# Nanobody swaps against a clostridial heavy-metal-associated domain

The target is a heavy-metal-associated domain-containing protein from Clostridia.

Target sequence: MGQITLHIEGMTCEHCVNRVAEALNSIDGVSAKVNLHKKNATVSFDRPVEEETLCSAVEKAGYRVLSVSDIK

Starting nanobody, numbered sequentially along the chain: QVQLVESGGGSVQAGGSLRLSCAASGSTFNLGLMGWYRQAPGKQRELVAAIWSDGDIDYADFVKGRFTISRDNAKNTVYLQMNSLKPEDTAVYYCKANKLEYGEEVTVYPYWGQGTQVTVSS

Predicted structure:
């Protein structure tokens, strides 16, 4: 199991956070919690998931990933 | 807890139409995204269509205008109108609904239906 934090530009409202949270949690094997104040998503997964897949989901929702960090 | 019950699946000839329905019951406040996924034998489950509580819609590329998703928030029910069906559309179709929990972080709890078989004969 692994965990990644995505730092996301443009999340300024509840609607924005909901869109990002739902987009990430639509990916098979992914569980994400999204923080509006910190502008990030903490993504846990129980199988290998490519970083590009995570970033694409956020971009499709209309927001941009600024950086990705591993968390232990 | 949310329960999802799909209906409307079945067998049809190519070019035909089916209308799927999925009713959510239980603790149905704060439902966000509702949608349809499908899984054919030997393939991974894939998104067909999704509709957010604000009415925004996303379709998979293979839909190409043949399917229409809609939602009745008062009944917590999502529909998929499937037209111009092809044998390639044969799959088990699953309803999905997200329940949102708000706190310092937003957490999403997905719920899935049991699936309904759609079979399209040439």
């Amino acid at each position: 199991m692994g965990q990644i934090t995505l730092h996301i530009e443009g999340m300024t409202c509840e609607h924005c956070v909901n869109r990002v949270a739902e987009a990430l949690n639509s990916i098979d094997g992914v569980s994400a919690k999204v923080n509006l104040h910190k502008k990030n998503a903490t993504v846990s997964f129980d199988r290998p998931v490519e970083e590009e897949t995570l970033c694409s989901a956020v971009e499709k929702a209309g927001y941009r990933v600024l950086s990705v960090s591993d968390i232990k | 807890q949310v329960q999802l019950v799909e209906s409307g699946g079945g067998s049809v000839q190519a070019g035909g139409s089916l209308r799927l329905s999925c009713a959510a019951s239980g603790s149905t406040f704060n439902l966000g995204l509702m949608g349809w996924y499908r899984q054919a034998p030997g393939k991974q489950r894939e998104l067909v269509a999704a509709i957010w509580s604000d009415g925004d819609i996303d379709y998979a590329d293979f839909v190409k205008g043949r399917f229409t998703i809609s939602r009745d928030n008062a009944k917590n029910t999502v529909y998929l109108q499937m037209n111009s069906l092809k044998p390639e559309d044969t799959a088990v179709y699953y309803c999905k609904a997200n329940k949102l929990e708000y706190g310092e972080e937003v957490t999403v709890y997905p719920y899935w239906g049991q699936g309904t078989q759609v079979t399209v004969s040439s």

All structures and binding changes here come from a model that judges predicted interfaces, and none is measured.

## The CDR loops along the target helix

Round 1 pairs N98R with E104D, both in CDR3, and the variant ranks worse than the starting design, our initial baseline. Binder N98 hydrogen-bonds to E22 on the target helix, while binder E104 only grazes target V34 and N35. The model cannot place the variant reliably, so its contacts are unknown. Arginine may be too long here despite its complementary charge, but either swap could be responsible.

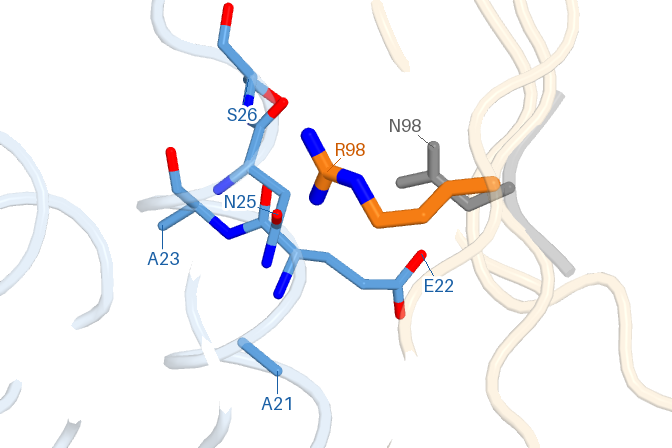
N98R overlaid on the baseline pose near target E22, N25 and S26, with the old side chain gray, the new one orange and target residues blue. Throughout, dashed lines are the polar contacts of just the one model drawn; the text follows the consensus of the predictions, so the two can differ.

Round 2 tries D56W in CDR2, and the result is expected to be a weaker binder. Binder D56 forms a salt bridge with target R19, which tryptophan cannot do. No dependable pose emerges, but losing that charge pair is a plausible cause.

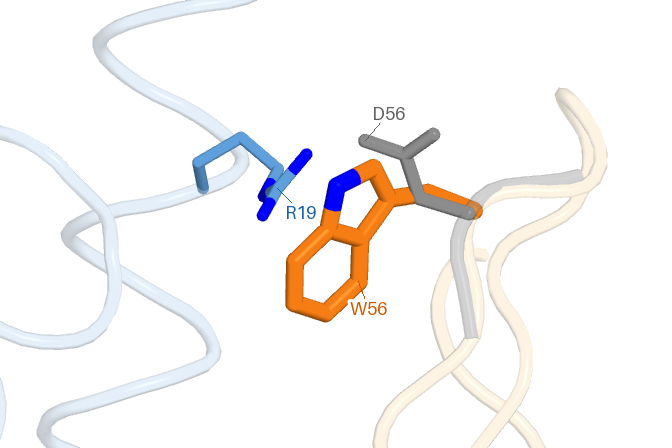
D56W overlaid on the baseline pose beside target R19.

Round 3 combines L33E in CDR1 with D58S in CDR2, for a predicted loss. Binder L33 hydrogen-bonds through its backbone to target E22, and binder D58 has no consistent partner. The variant's placement is uncertain. A glutamate so near E22 could be repelled, though the two swaps cannot be separated.

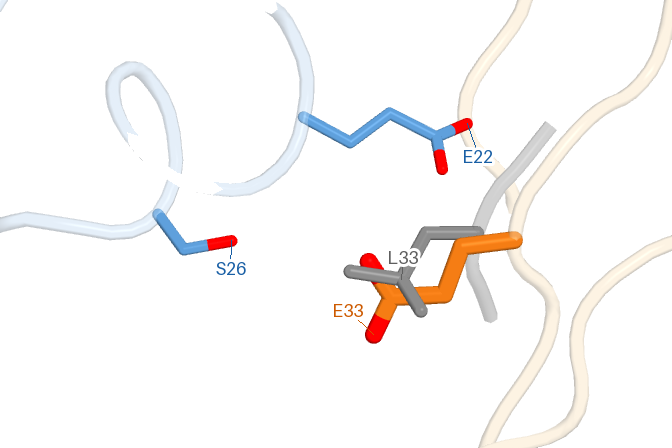
L33E beside target E22 and S26.

Round 4 changes the same positions with L33Y and D58L, and this version is less likely to bind, by the model. Its pose is also unresolved. Tyrosine might crowd the backbone bond to target E22, but both this round and the previous one remove binder D58, so that loss could matter too. The starting design remains the baseline.

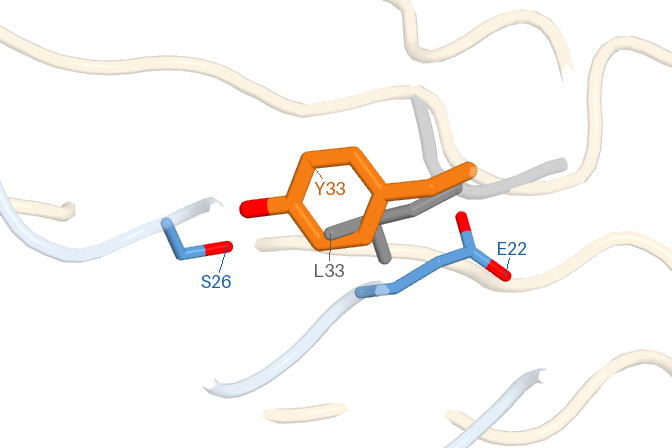
L33Y overlaid on the baseline pose near target E22 and S26.

## CDR3 at the target strand, and CDR1 at the helix

Round 5 makes N98L and E105W in CDR3, and the pair ranks better. Binder L98 trades the hydrogen bond to target E22 for nonpolar contact with it. Binder W105 keeps the glutamate's contacts with target K33, V34 and N35 and extends to K38 and N40, so the broad ring probably covers this strand more fully.

Elsewhere, binder S53 gains side-chain and backbone hydrogen bonds to target E22, and binder W52 reaches target A23, while binder L100 and V108 lose touch with E22. Neither swap can take the credit alone, and both go into the new baseline.

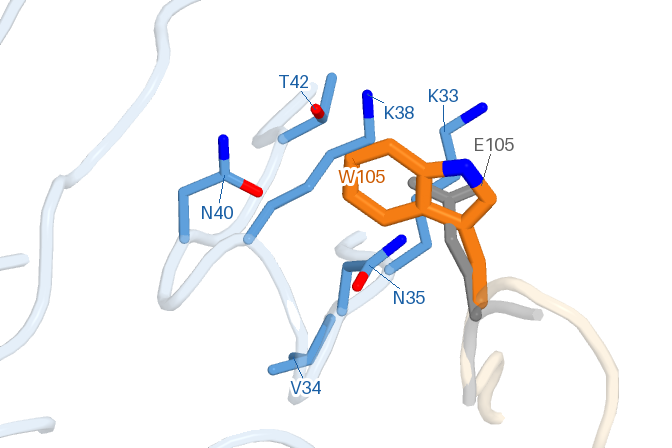
E105W among target K33, V34, N35, K38 and N40.

Round 6 puts V106W into CDR3 and brings a large predicted loss. Binder V106 rests against target V17 and shares a backbone-to-backbone hydrogen bond with target V34. With tryptophan there is no trustworthy pose. The likely trouble is size, since a large ring between helix and strand could hold the backbones apart.

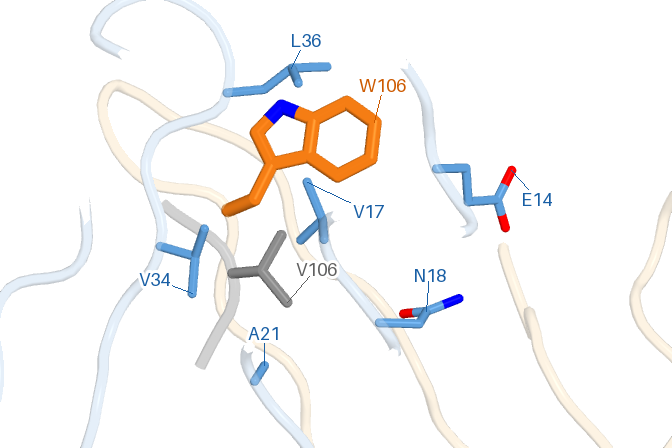
V106W near target V17, N18, A21 and V34.

Round 7 tests L33R in CDR1, which ranks about level with the baseline. Binder L33 both touches target E22 and bonds to it through the backbone. Arginine keeps that bond but moves its side-chain contact to target S26, adding a hydrogen bond there. Binder L100 regains contact with E22, while binder S53 loses its backbone bond to it. These changes seem to cancel, and the baseline keeps leucine.

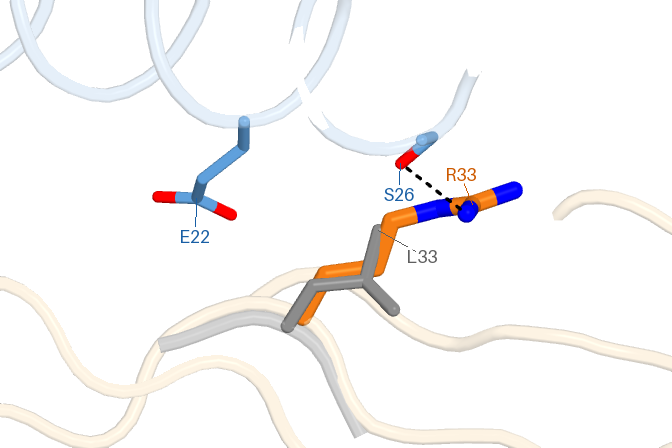
L33R next to target E22 and S26.

Round 8 joins W105S with V106Y in CDR3, and the design is expected to be a much weaker binder. Serine gives up the ring lying across the target's K33 to N35 stretch, and tyrosine adds bulk where valine meets target V17. The model finds no convincing arrangement. Crowding at binder position 106 would agree with round 6, but either swap could contribute.

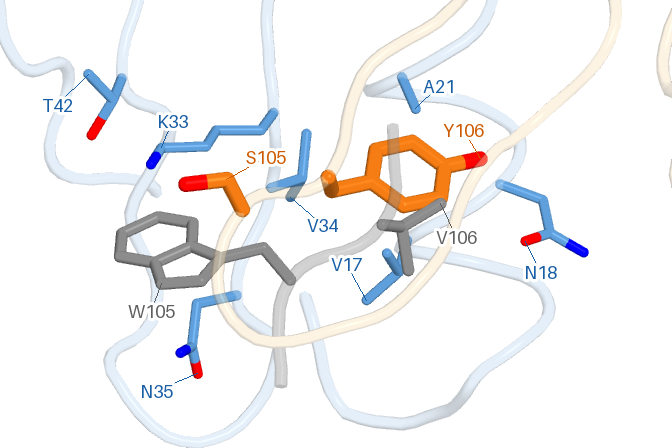
V106Y and W105S overlaid on the baseline pose near target V17, K33, V34 and N35.

Round 9 introduces E104P in CDR3, and it ranks far worse. In the baseline, the backbone of binder E104 hydrogen-bonds to target N35. Proline has no amide hydrogen and restricts backbone angles, so it may break that bond or distort the loop. The variant's pose is too uncertain to tell which.

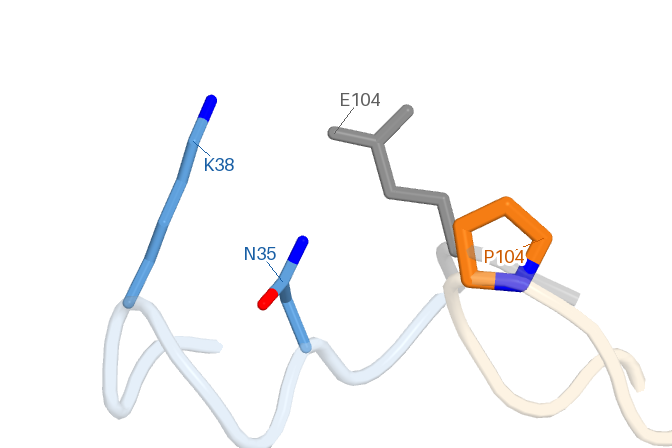
E104P beside target N35 and K38.

## Around target N18 and E22

Round 10 swaps S53D into CDR2, making the nanobody far less likely to bind, by the model. Binder S53 holds target E22 with both its hydroxyl and its backbone. The new contacts cannot be read, but aspartate replaces a hydrogen-bond donor with a negative charge facing another, which probably explains the result.

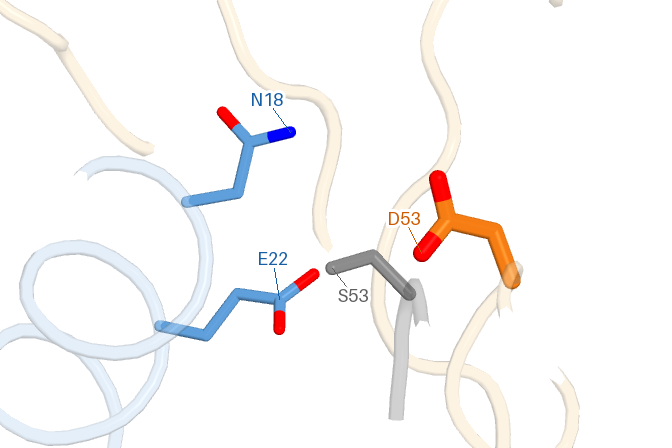
S53D overlaid on the baseline pose near target N18 and E22.

Round 11 makes G32A in CDR1, a large predicted loss. Binder G32 has only a glancing contact with target E22, and the alanine variant has no settled pose, so contacts explain little. There may be no room for a methyl group, or the loop may need backbone angles that only glycine adopts easily.

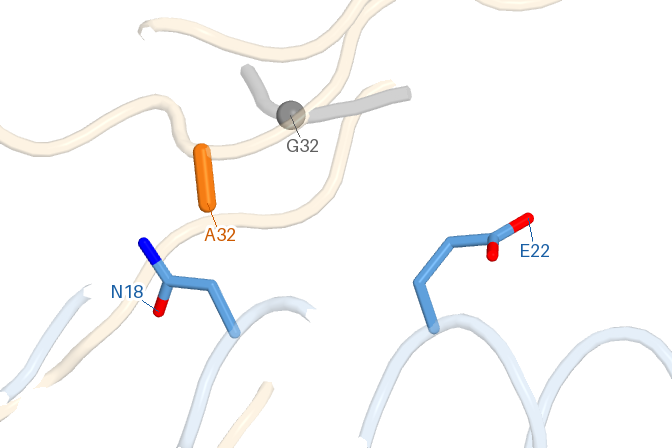
G32A near target N18 and E22.

With L100R in CDR3, round 12 ranks worse. Binder L100 lies against target N18, and the model is unsure where the arginine version sits. Target E22 is nearby, but an opposite charge may not make up for losing a compact nonpolar contact. The round 5 design is still the baseline.

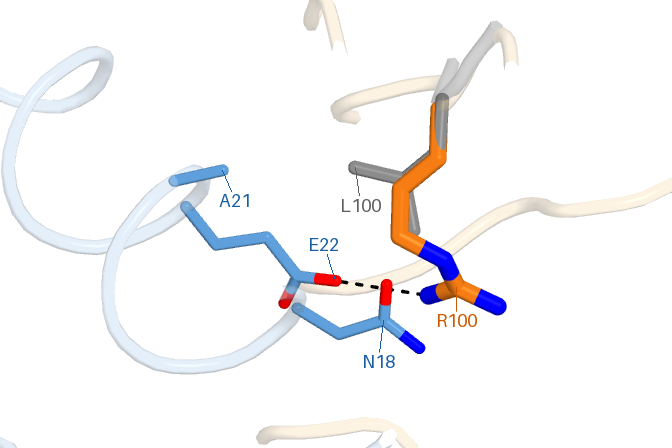
L100R near target N18, A21 and E22.

## The base of CDR3 and target N25

Round 13 tries P110Q in CDR3, and the variant is expected to be a much stronger binder. Binder P110 has no regular contact with the target. Glutamine, whose amide can both donate and accept, hydrogen-bonds to the side chain of target N25 and to the backbones of N25 and V30.

The interface also spreads. Binder K96 bonds to the target N25 backbone, and in the framework, binder Y37 bonds to the target S26 backbone and binder R45 forms a salt bridge with target D28. Binder V108 loses contact with target A21. The new polar network probably drives the gain, perhaps helped by freeing the backbone from proline. P110Q joins the baseline.

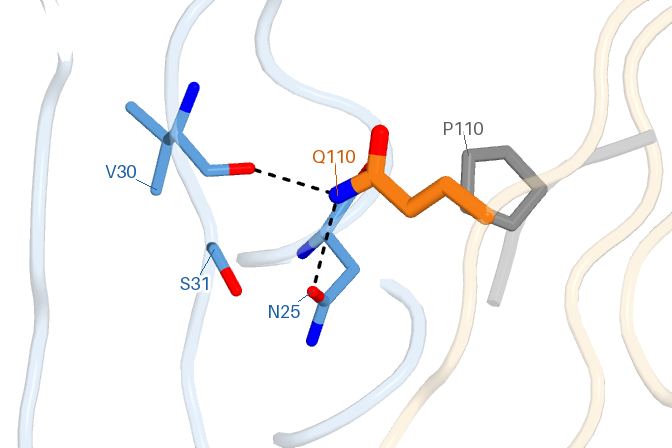
P110Q beside target N25, V30 and S31.

Round 14 makes V108T in CDR3, and it ranks far worse. Binder V108 sits against target N25, and the threonine variant cannot be placed with confidence. The two side chains have nearly the same shape, which suggests that a hydroxyl is costly in this spot.

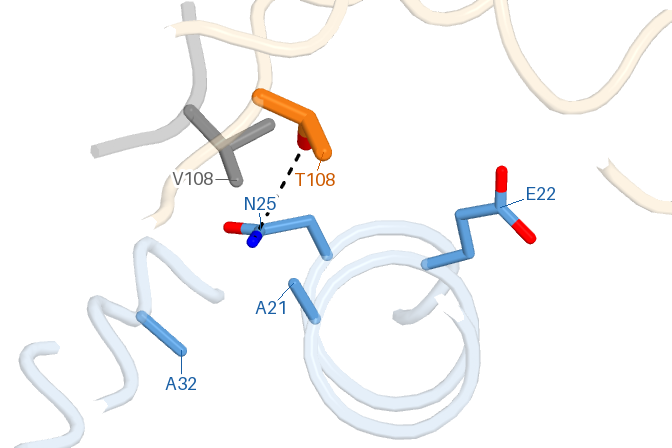
V108T among target A21, E22, N25 and A32.

Round 15 combines G32D in CDR1 with V108Y in CDR3, for a large predicted loss and no reliable pose. Aspartate brings a negative charge to where glycine skims target E22, and tyrosine is much bulkier than the valine against target N25. Both binder positions have already proved sensitive to subtler swaps, so either could account for this.

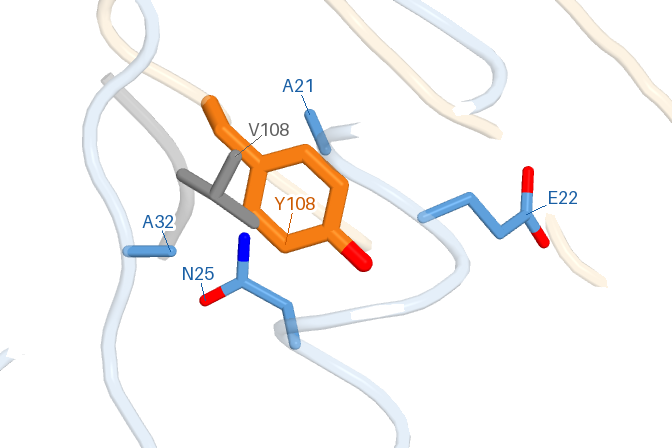
V108Y near target A21, E22, N25 and A32.

## CDR2 over target R19 and A23

Round 16 brings W52F to CDR2, and the design is more likely to bind, by the model. Binder F52 touches target R19, E22 and A23, just as tryptophan does, so the contacts do not explain the gain. The smaller ring may simply fit the helix more comfortably. The swap is kept.

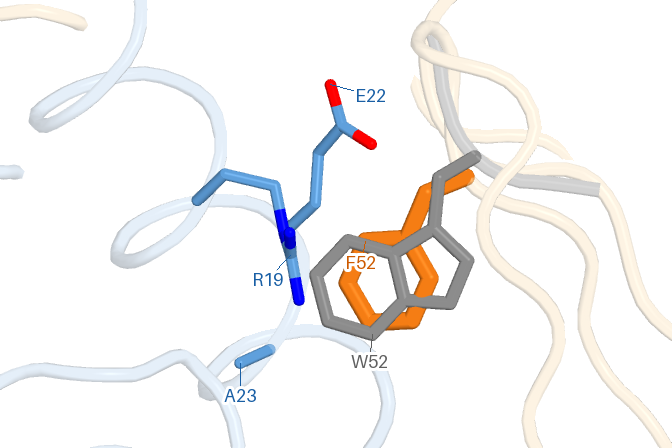
W52F against target R19, E22 and A23.

## What this target wants

The best design overall carries N98L, E105W, P110Q and W52F. It ranks far better than the start, and the model is confident in its interface.

Final sequence: QVQLVESGGGSVQAGGSLRLSCAASGSTFNLGLMGWYRQAPGKQRELVAAIFSDGDIDYADFVKGRFTISRDNAKNTVYLQMNSLKPEDTAVYYCKALKLEYGEWVTVYQYWGQGTQVTVSS

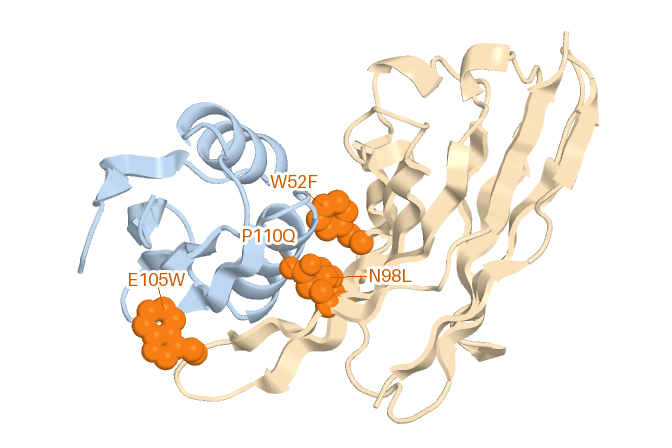
The final complex, with the target pale blue, the binder pale orange and the side chains that differ from the start as orange spheres.

Along the helix, the predictions favor surrounding target E22 with hydrogen-bond donors and nonpolar surface. Binder S53 and the L33 backbone supply the bonds, while F52 and L98 supply the surface. Target R19 suits acidic partners, here binder D54 and D56, and binder D58 pairs with target K60 in the final model. Binder L100 and Y102 cover target N18.

At the strand, the favored arrangement has backbone hydrogen bonds from binder positions 104 and 106 to target N35 and V34, a compact valine at 106 and a broad ring at 105, though that tryptophan only arrives together with L98. Around target N25, the predictions favor valine at binder 108 and glutamine at 110, with binder K96, Y37 and R45 extending the polar contacts toward target D28.

By the same predictions, avoid new acids near target E22, any side chain at binder 32, proline at 104, aromatic bulk at 106, arginine at 100, a hydroxyl at 108, and giving up the charge at 56.